Interviewer: What surface does this nanobody cover?

Designer: A hydrophobic patch where short helices meet a strand, bordered by acidic residues, on a halobacterial output domain-containing protein from Halomicrobium. Nothing here is measured: the structures and all effects on binding are model predictions.

Interviewer: The target sequence is: MTTTSVKRHAQTPSLRVVDAVAAETDTDPTELTPLGTVIDADALDALVSSAGDLSVNFEYEGYRISIDSDDQLALEPLSEEI

The starting nanobody is: DVQLVESGGGLVQAGGSLRLSCAASGFAFSNYNMYWGRQAPGKGREWVSGIFVSPSATAYAKSVKGRFTISRDNAKNTLYLQMNNLKPEDTALYYCARVPDADGDNDYWGQGTQVTVSS

The two are predicted to dock like this:
Amino acid sequence: MTTTSVKRHAQTPSLRVVDAVAAETDTDPTELTPLGTVIDADALDALVSSAGDLSVNFEYEGYRISIDSDDQLALEPLSEEI
Amino acid sequence: DVQLVESGGGLVQAGGSLRLSCAASGFAFSNYNMYWGRQAPGKGREWVSGIFVSPSATAYAKSVKGRFTISRDNAKNTLYLQMNNLKPEDTALYYCARVPDADGDNDYWGQGTQVTVSS
């Protein structure tokens, strides 16, 4: 019986957003604005993880974030920067 | 008492538009995440669109994304749903609802407003 396995822990939707923005901006994730100050992170995680076929959209770190229950994640720069 | 009153439904042809309103009273509207649901005959309730306390944060069922836009006006205690490019499968009773807080044990929702989309 094999006794060794490597498991990849699924990230929460909130963590996926932070990691994607950090990668897009080449920034350490710990230096980004805390996501919980921008959106109710627990509600975000609950909605995206629900059995429903949902998409959540919000603004974070100069991007419009779109994330859905199929773990599809899109980052679009806001259309006007000031 | 918490009260939610929906309006703006009606009969519309496919491709048409409607704007639903939900007038809220009896609670601090601006402090709650809100959503629209719908129920078609022979189906269970379907979550349609939600809006967070932060009004730029929104959620949509994939079946309506790009066609429906949720918004809120906290000064008027009113939740809105702009529905464009309507399809016969959008036919349903639409209701607005307040998401319970952590201590809440009740979903509050209104009586609903009927939307009927003819082909």

How do they meet?

Designer: Binder T58, Y60 and K62 make backbone hydrogen bonds with target N57, S55 and D53, and K62 forms salt bridges with target D68 and D70. Binder W47, F52, A57 and A59 cover the patch, including target I39, L47, L54 and V56. This design is our initial baseline.

Interviewer: What does the binder substitution S54N do in CDR2?

Designer: The serine only grazes target V38. With asparagine the modelled interface improves, and this mutant becomes the baseline. N54 hydrogen-bonds to the backbone of target V38, probably because its amide reaches farther than the hydroxyl.

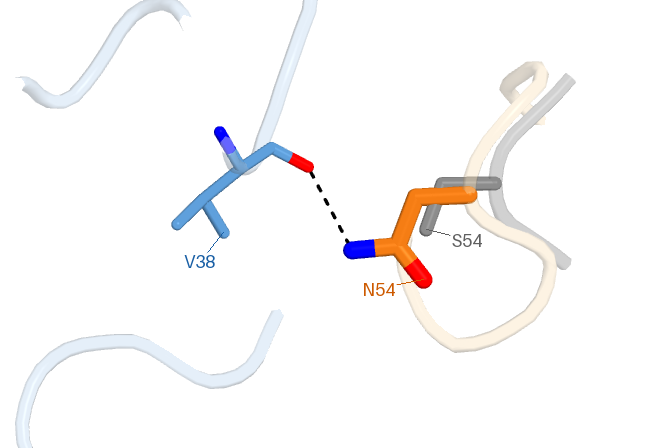
S54N beside target V38, with the old side chain gray, the new one orange and target residues blue. Dashes in these pictures mark polar contacts in a single prediction; the text goes by what most predictions agree on, which may be fewer bonds.

Interviewer: And A59M, also in CDR2?

Designer: The alanine rests against target V56. Predicted binding is stronger with methionine, so it stays. M59 touches target L47, L54 and V56, apparently filling hydrophobic space. Binder Y35 replaces binder W47 against target L47, and binder K65 gains a hydrogen bond to target N57.

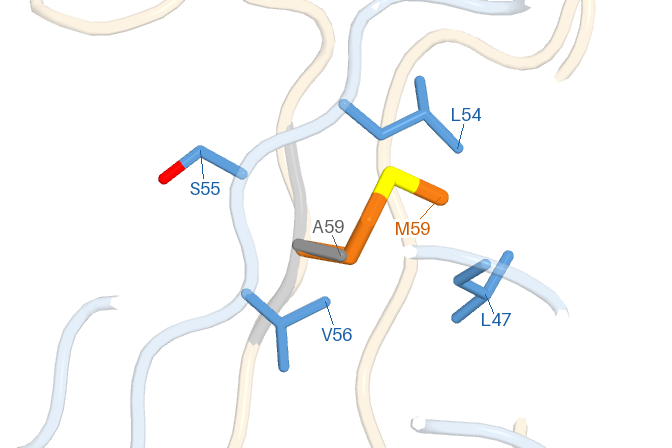
A59M with target L47, L54, S55 and V56.

Interviewer: What about D101F in CDR3?

Designer: The aspartate has no lasting contact with the target. The modelled interface improves, and F101 joins N54 and M59 in the baseline. Its ring lies on target A43, A46 and L47, while binder F52 leaves L47. This nonpolar helical face probably suits a ring better than a charge.

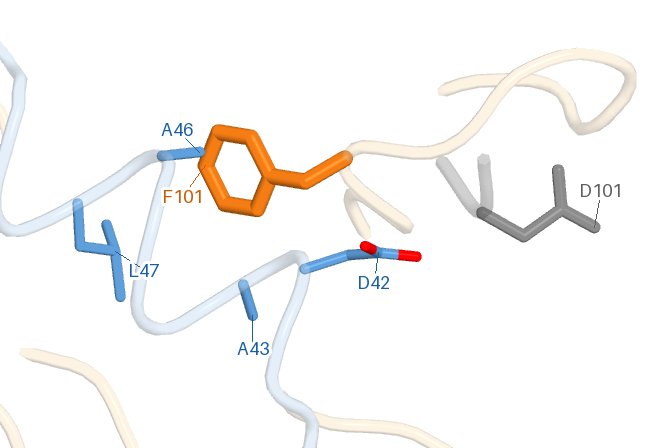
D101F with target D42, A43, A46 and L47, the old binder overlaid on the new pose.

Interviewer: How does S56P fare in CDR2?

Designer: The serine's backbone hydrogen-bonds to target R64. Predicted binding is far weaker with proline, and the mutant cannot be placed reliably on the target. Proline restricts the backbone and lacks an amide hydrogen, so it may distort the loop.

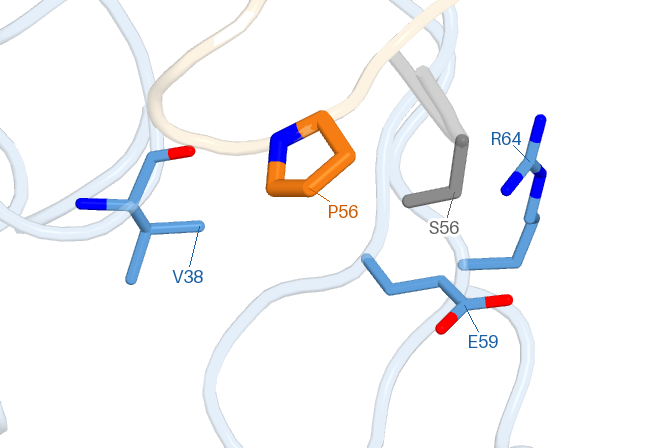
S56P overlaid on the earlier design's pose, with target V38, E59 and R64.

Interviewer: And A57E next door?

Designer: The alanine sits against target I39 and F58. The modelled interface deteriorates sharply, leaving no trustworthy arrangement to inspect. Burying a carboxylate against those hydrophobic residues is likely to be costly.

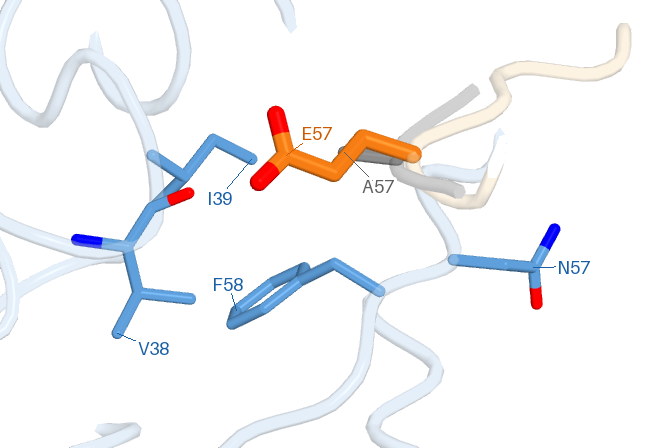
A57E with target V38, I39, N57 and F58.

Interviewer: What happens with F52Y?

Designer: This CDR2 phenylalanine contacts target I39, D40, A43 and V56. Tyrosine makes predicted binding much weaker, and the binder's placement becomes uncertain. Only a hydroxyl is added, which suggests a site with little tolerance for extra size or polarity.

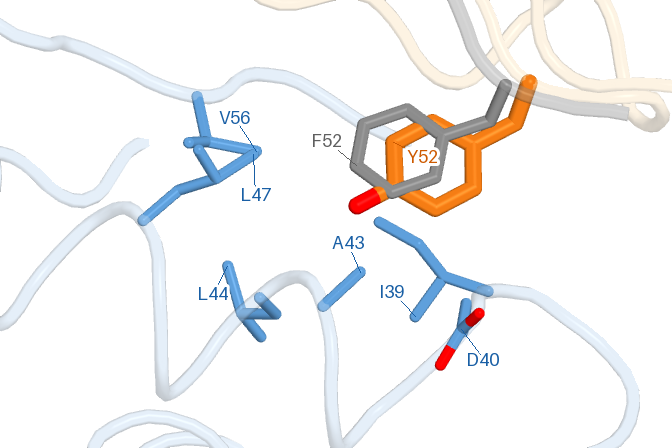
F52Y with target I39, D40, A43, L44, L47 and V56.

Interviewer: And N33D in CDR1?

Designer: The asparagine hydrogen-bonds to target D40. In this mutant the modelled interface deteriorates. D33 puts a negative charge near that acid, probably trading a hydrogen bond for repulsion, and binder F52 also loses touch with target D40.

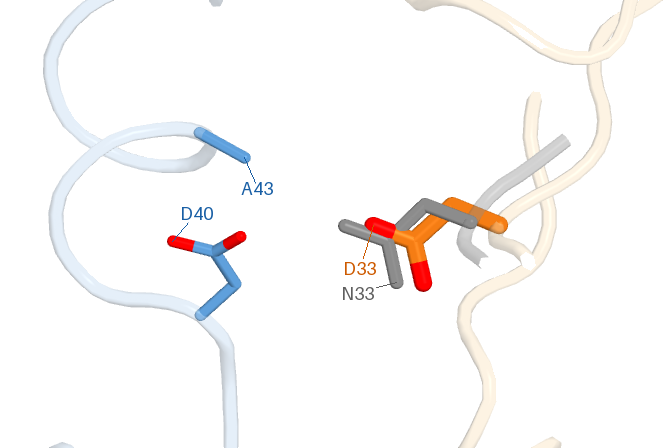
N33D with target D40 and A43.

Interviewer: What does F101K do?

Designer: The ring covers target A43, A46 and L47. Predicted binding is far weaker with lysine, which finds no stable partner, plausibly because its charge suits that face poorly. Binder N33, Y35 and W47 also lose their respective contacts with target D40, L47 and L54.

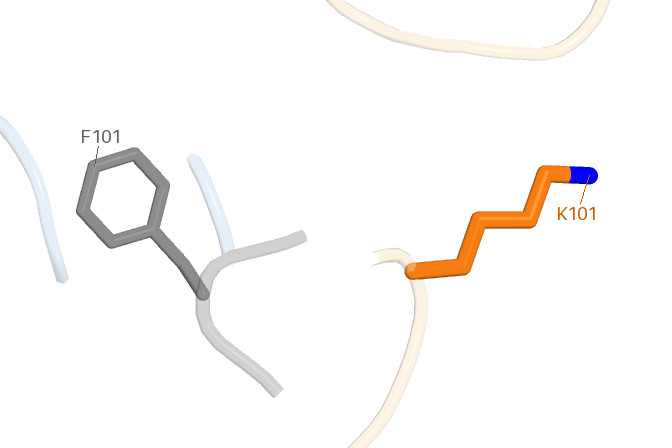
F101K, the old binder overlaid on the new pose, with no target residue near enough to draw.

Interviewer: And F101L?

Designer: Leucine replaces the same ring on the same helix, and the modelled interface deteriorates greatly. L101 does not settle on the target. Binder S56 and K65 gain contacts with target E59 and S66, but binder N33 and F52 lose target D40, and binder Y35 loses target L47. Hydrophobicity alone seems insufficient; the ring's reach or flatness may matter.

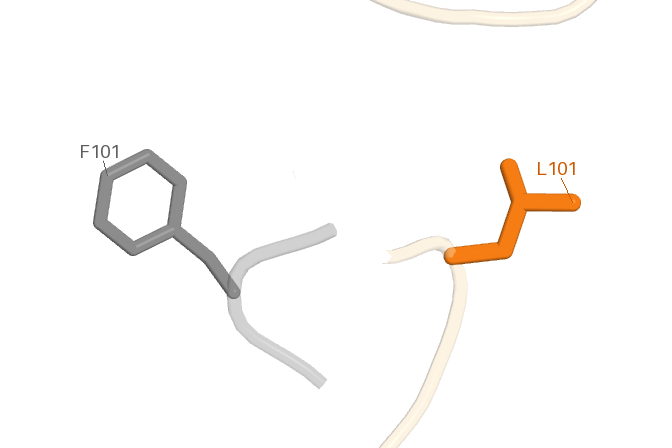
F101L, the old binder overlaid on the new pose, with no target residue in drawing range.

Interviewer: What about its neighbour, A102S?

Designer: The alanine makes no consistent target contact. Predicted binding is essentially unchanged, so the baseline keeps alanine. Serine just brushes target D42, probably too lightly to matter.

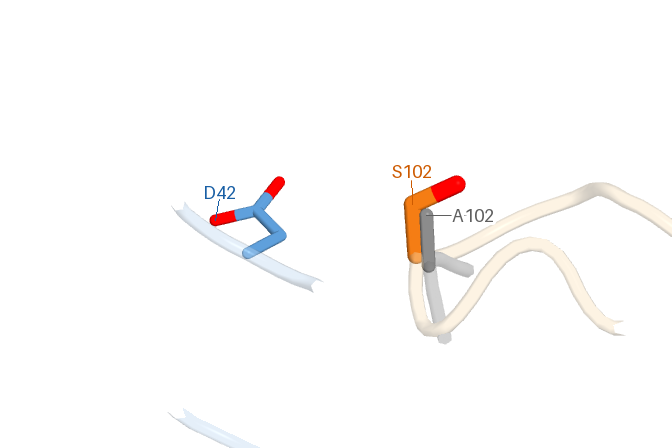
A102S beside target D42.

Interviewer: How does T58Y fare in CDR2?

Designer: The threonine pairs backbone to backbone with target N57. With tyrosine, predicted binding is weaker. Y58 keeps that bond and leans on target N57, while binder S56 and P100 gain contacts with target E59 and A43. However, binder N33 and F52 lose target D40, and binder W47 loses target L54. The bulky ring may shift the binder, costing more than it adds.

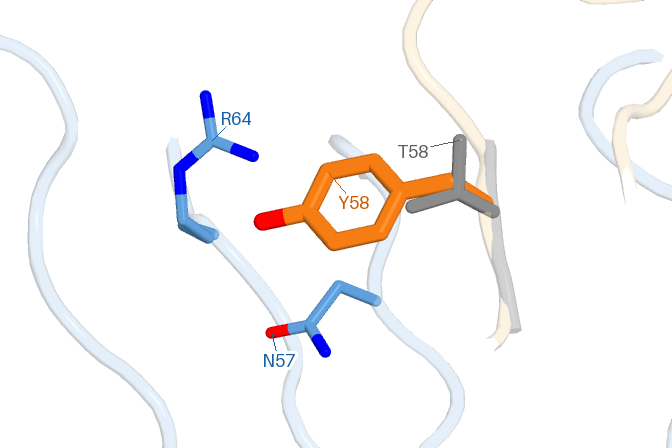
T58Y with target N57 and R64.

Interviewer: And F101T?

Designer: This replaces the ring lying on target A43, A46 and L47. The modelled interface deteriorates severely. Threonine holds no contact, and binder Y35 and W47 come away from target L47 and L54. It is probably too short and polar to stand in for phenylalanine.

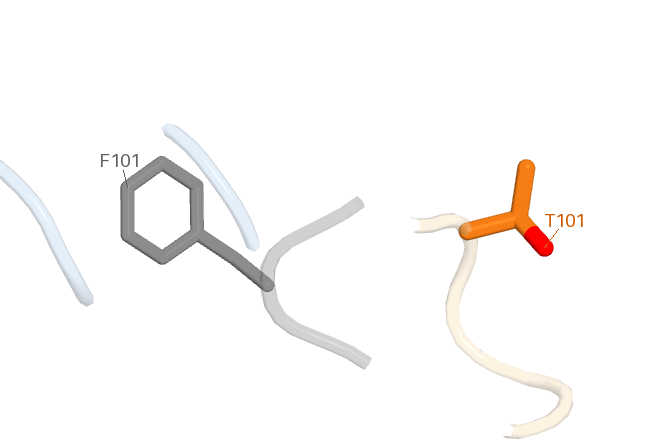
F101T, the old binder overlaid on the new pose, with no target residue close enough to show.

Interviewer: What does F52Q do?

Designer: Phenylalanine here nestles among target I39, D40, A43 and V56. Predicted binding is much weaker with glutamine, and no dependable complex emerges. A flexible polar amide presumably cannot reproduce the ring's nonpolar fit.

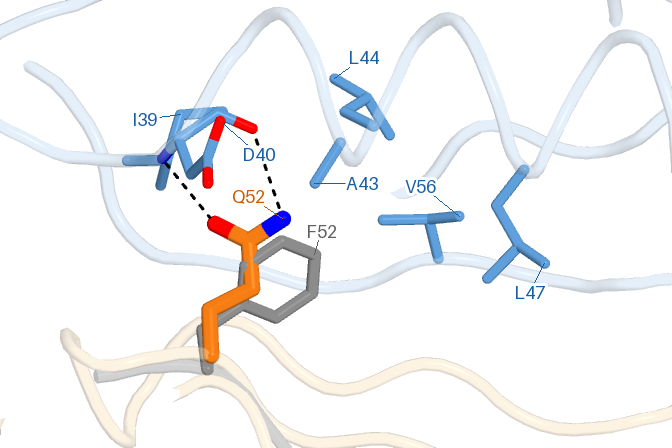
F52Q with target I39, D40, A43, L44, L47 and V56.

Interviewer: And A57M?

Designer: The alanine's methyl group meets target I39 and F58. With methionine the modelled interface deteriorates. M57 keeps both and adds target L44 and V56, but binder F52 loses target I39, D40 and V56 while gaining L47. The larger side chain seems to crowd that ring out of position.

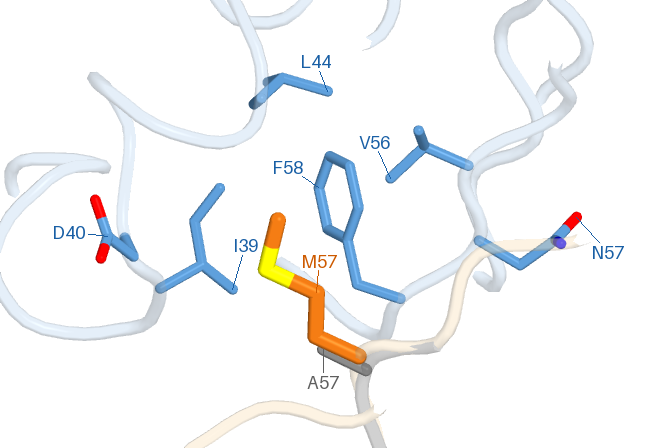
A57M with target I39, D40, L44, V56, N57 and F58.

Interviewer: What about Y35F in CDR1?

Designer: The tyrosine lies against target L47. The modelled interface is about as good either way, and tyrosine stays. Phenylalanine makes the same contact, suggesting that the hydroxyl contributes little.

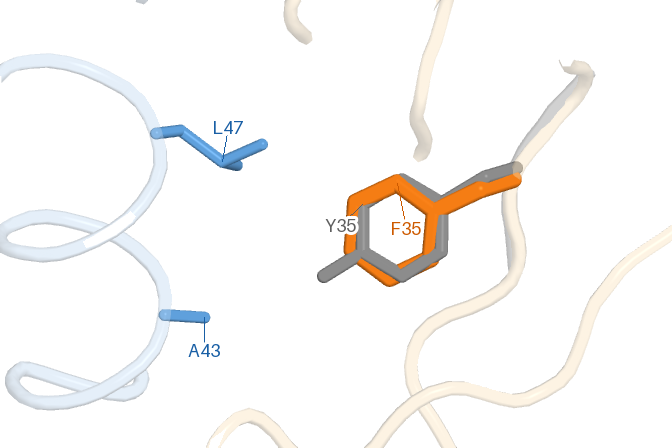
Y35F with target A43 and L47.

Interviewer: How does F52E fare?

Designer: The original ring touches target I39, D40, A43 and V56. Glutamate leaves predicted binding far weaker, with no reliable docking position. It would bring a negative charge into a mostly hydrophobic site beside target D40, a likely mismatch on both counts.

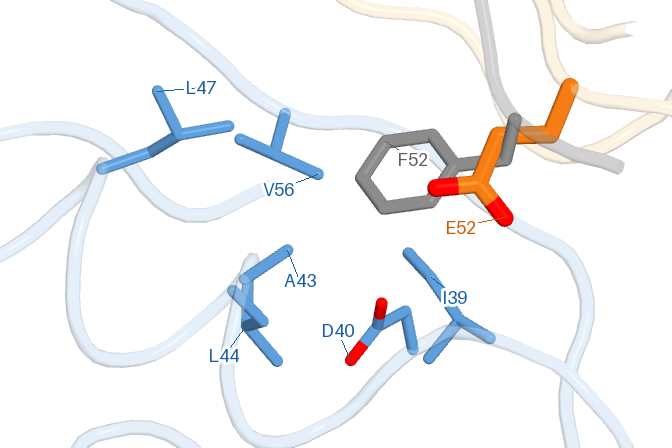
F52E with target I39, D40, A43, L44, L47 and V56.

Interviewer: And T58K?

Designer: The threonine's contact is its backbone bond to target N57. Predicted binding holds roughly level, and the baseline keeps threonine. Lysine preserves the bond, and its flexible side chain may be easier to accommodate than tyrosine's ring.

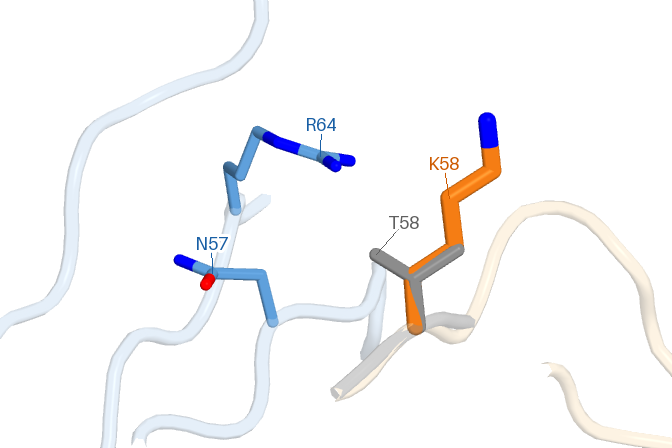
T58K with target N57 and R64.

Interviewer: What happens with M59V?

Designer: The methionine spans target L47, L54 and V56. Predicted binding is weaker with valine, which retains target L54 and V56 but seems too short to reach L47. Binder W47 and F52 now touch target L47, while binder Y35 and F101 lose it, and F101 also leaves target A46.

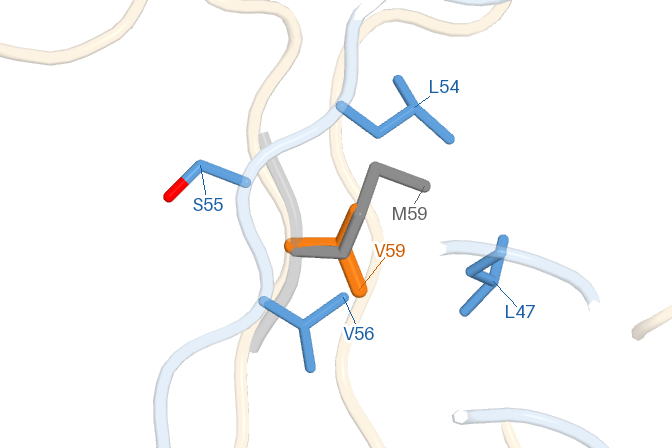
M59V with target L47, L54, S55 and V56.

Interviewer: Which design is best overall?

Designer: S54N/A59M/D101F, with a confidently modelled interface and far stronger predicted binding than the start. The bond from binder N54 to target V38 is not among its steady contacts, so that residue's final role is uncertain.

Its sequence is: DVQLVESGGGLVQAGGSLRLSCAASGFAFSNYNMYWGRQAPGKGREWVSGIFVNPSATMYAKSVKGRFTISRDNAKNTLYLQMNNLKPEDTALYYCARVPFADGDNDYWGQGTQVTVSS

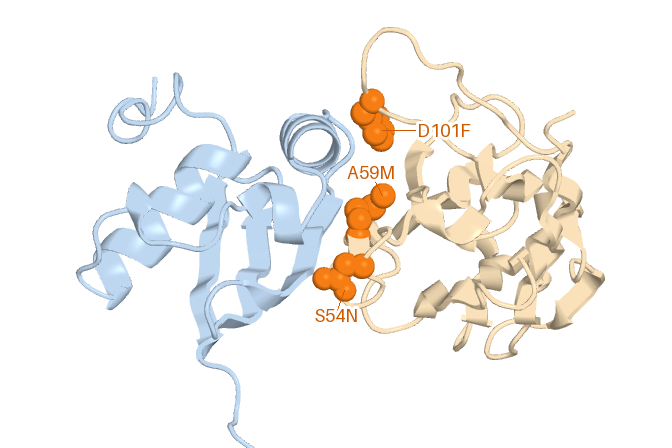
The final complex, with the target pale blue, the binder pale orange and the S54N/A59M/D101F side chains as orange spheres.

Interviewer: What does this target want from a binder?

Designer: The predictions favor backbone pairing along the target strand through binder T58, Y60 and K62, beside a closely fitted hydrophobic core. In the binder, that core means phenylalanine at 52, a small alanine at 57, methionine's reach at 59, phenylalanine at 101 against the helix, and either tyrosine or phenylalanine at 35. Around it, they favor a neutral hydrogen-bonding residue at binder 33 facing target D40, with binder K62 beside the target's aspartates and binder K65 bonding to the strand.

The predictions argue against proline at binder 56, an acid at 33, charge or bulk at 57, tyrosine at 58, shorter side chains at 59, polar groups at 52 and giving up the ring at 101. Added contacts appear to be a poor trade when they unseat the core.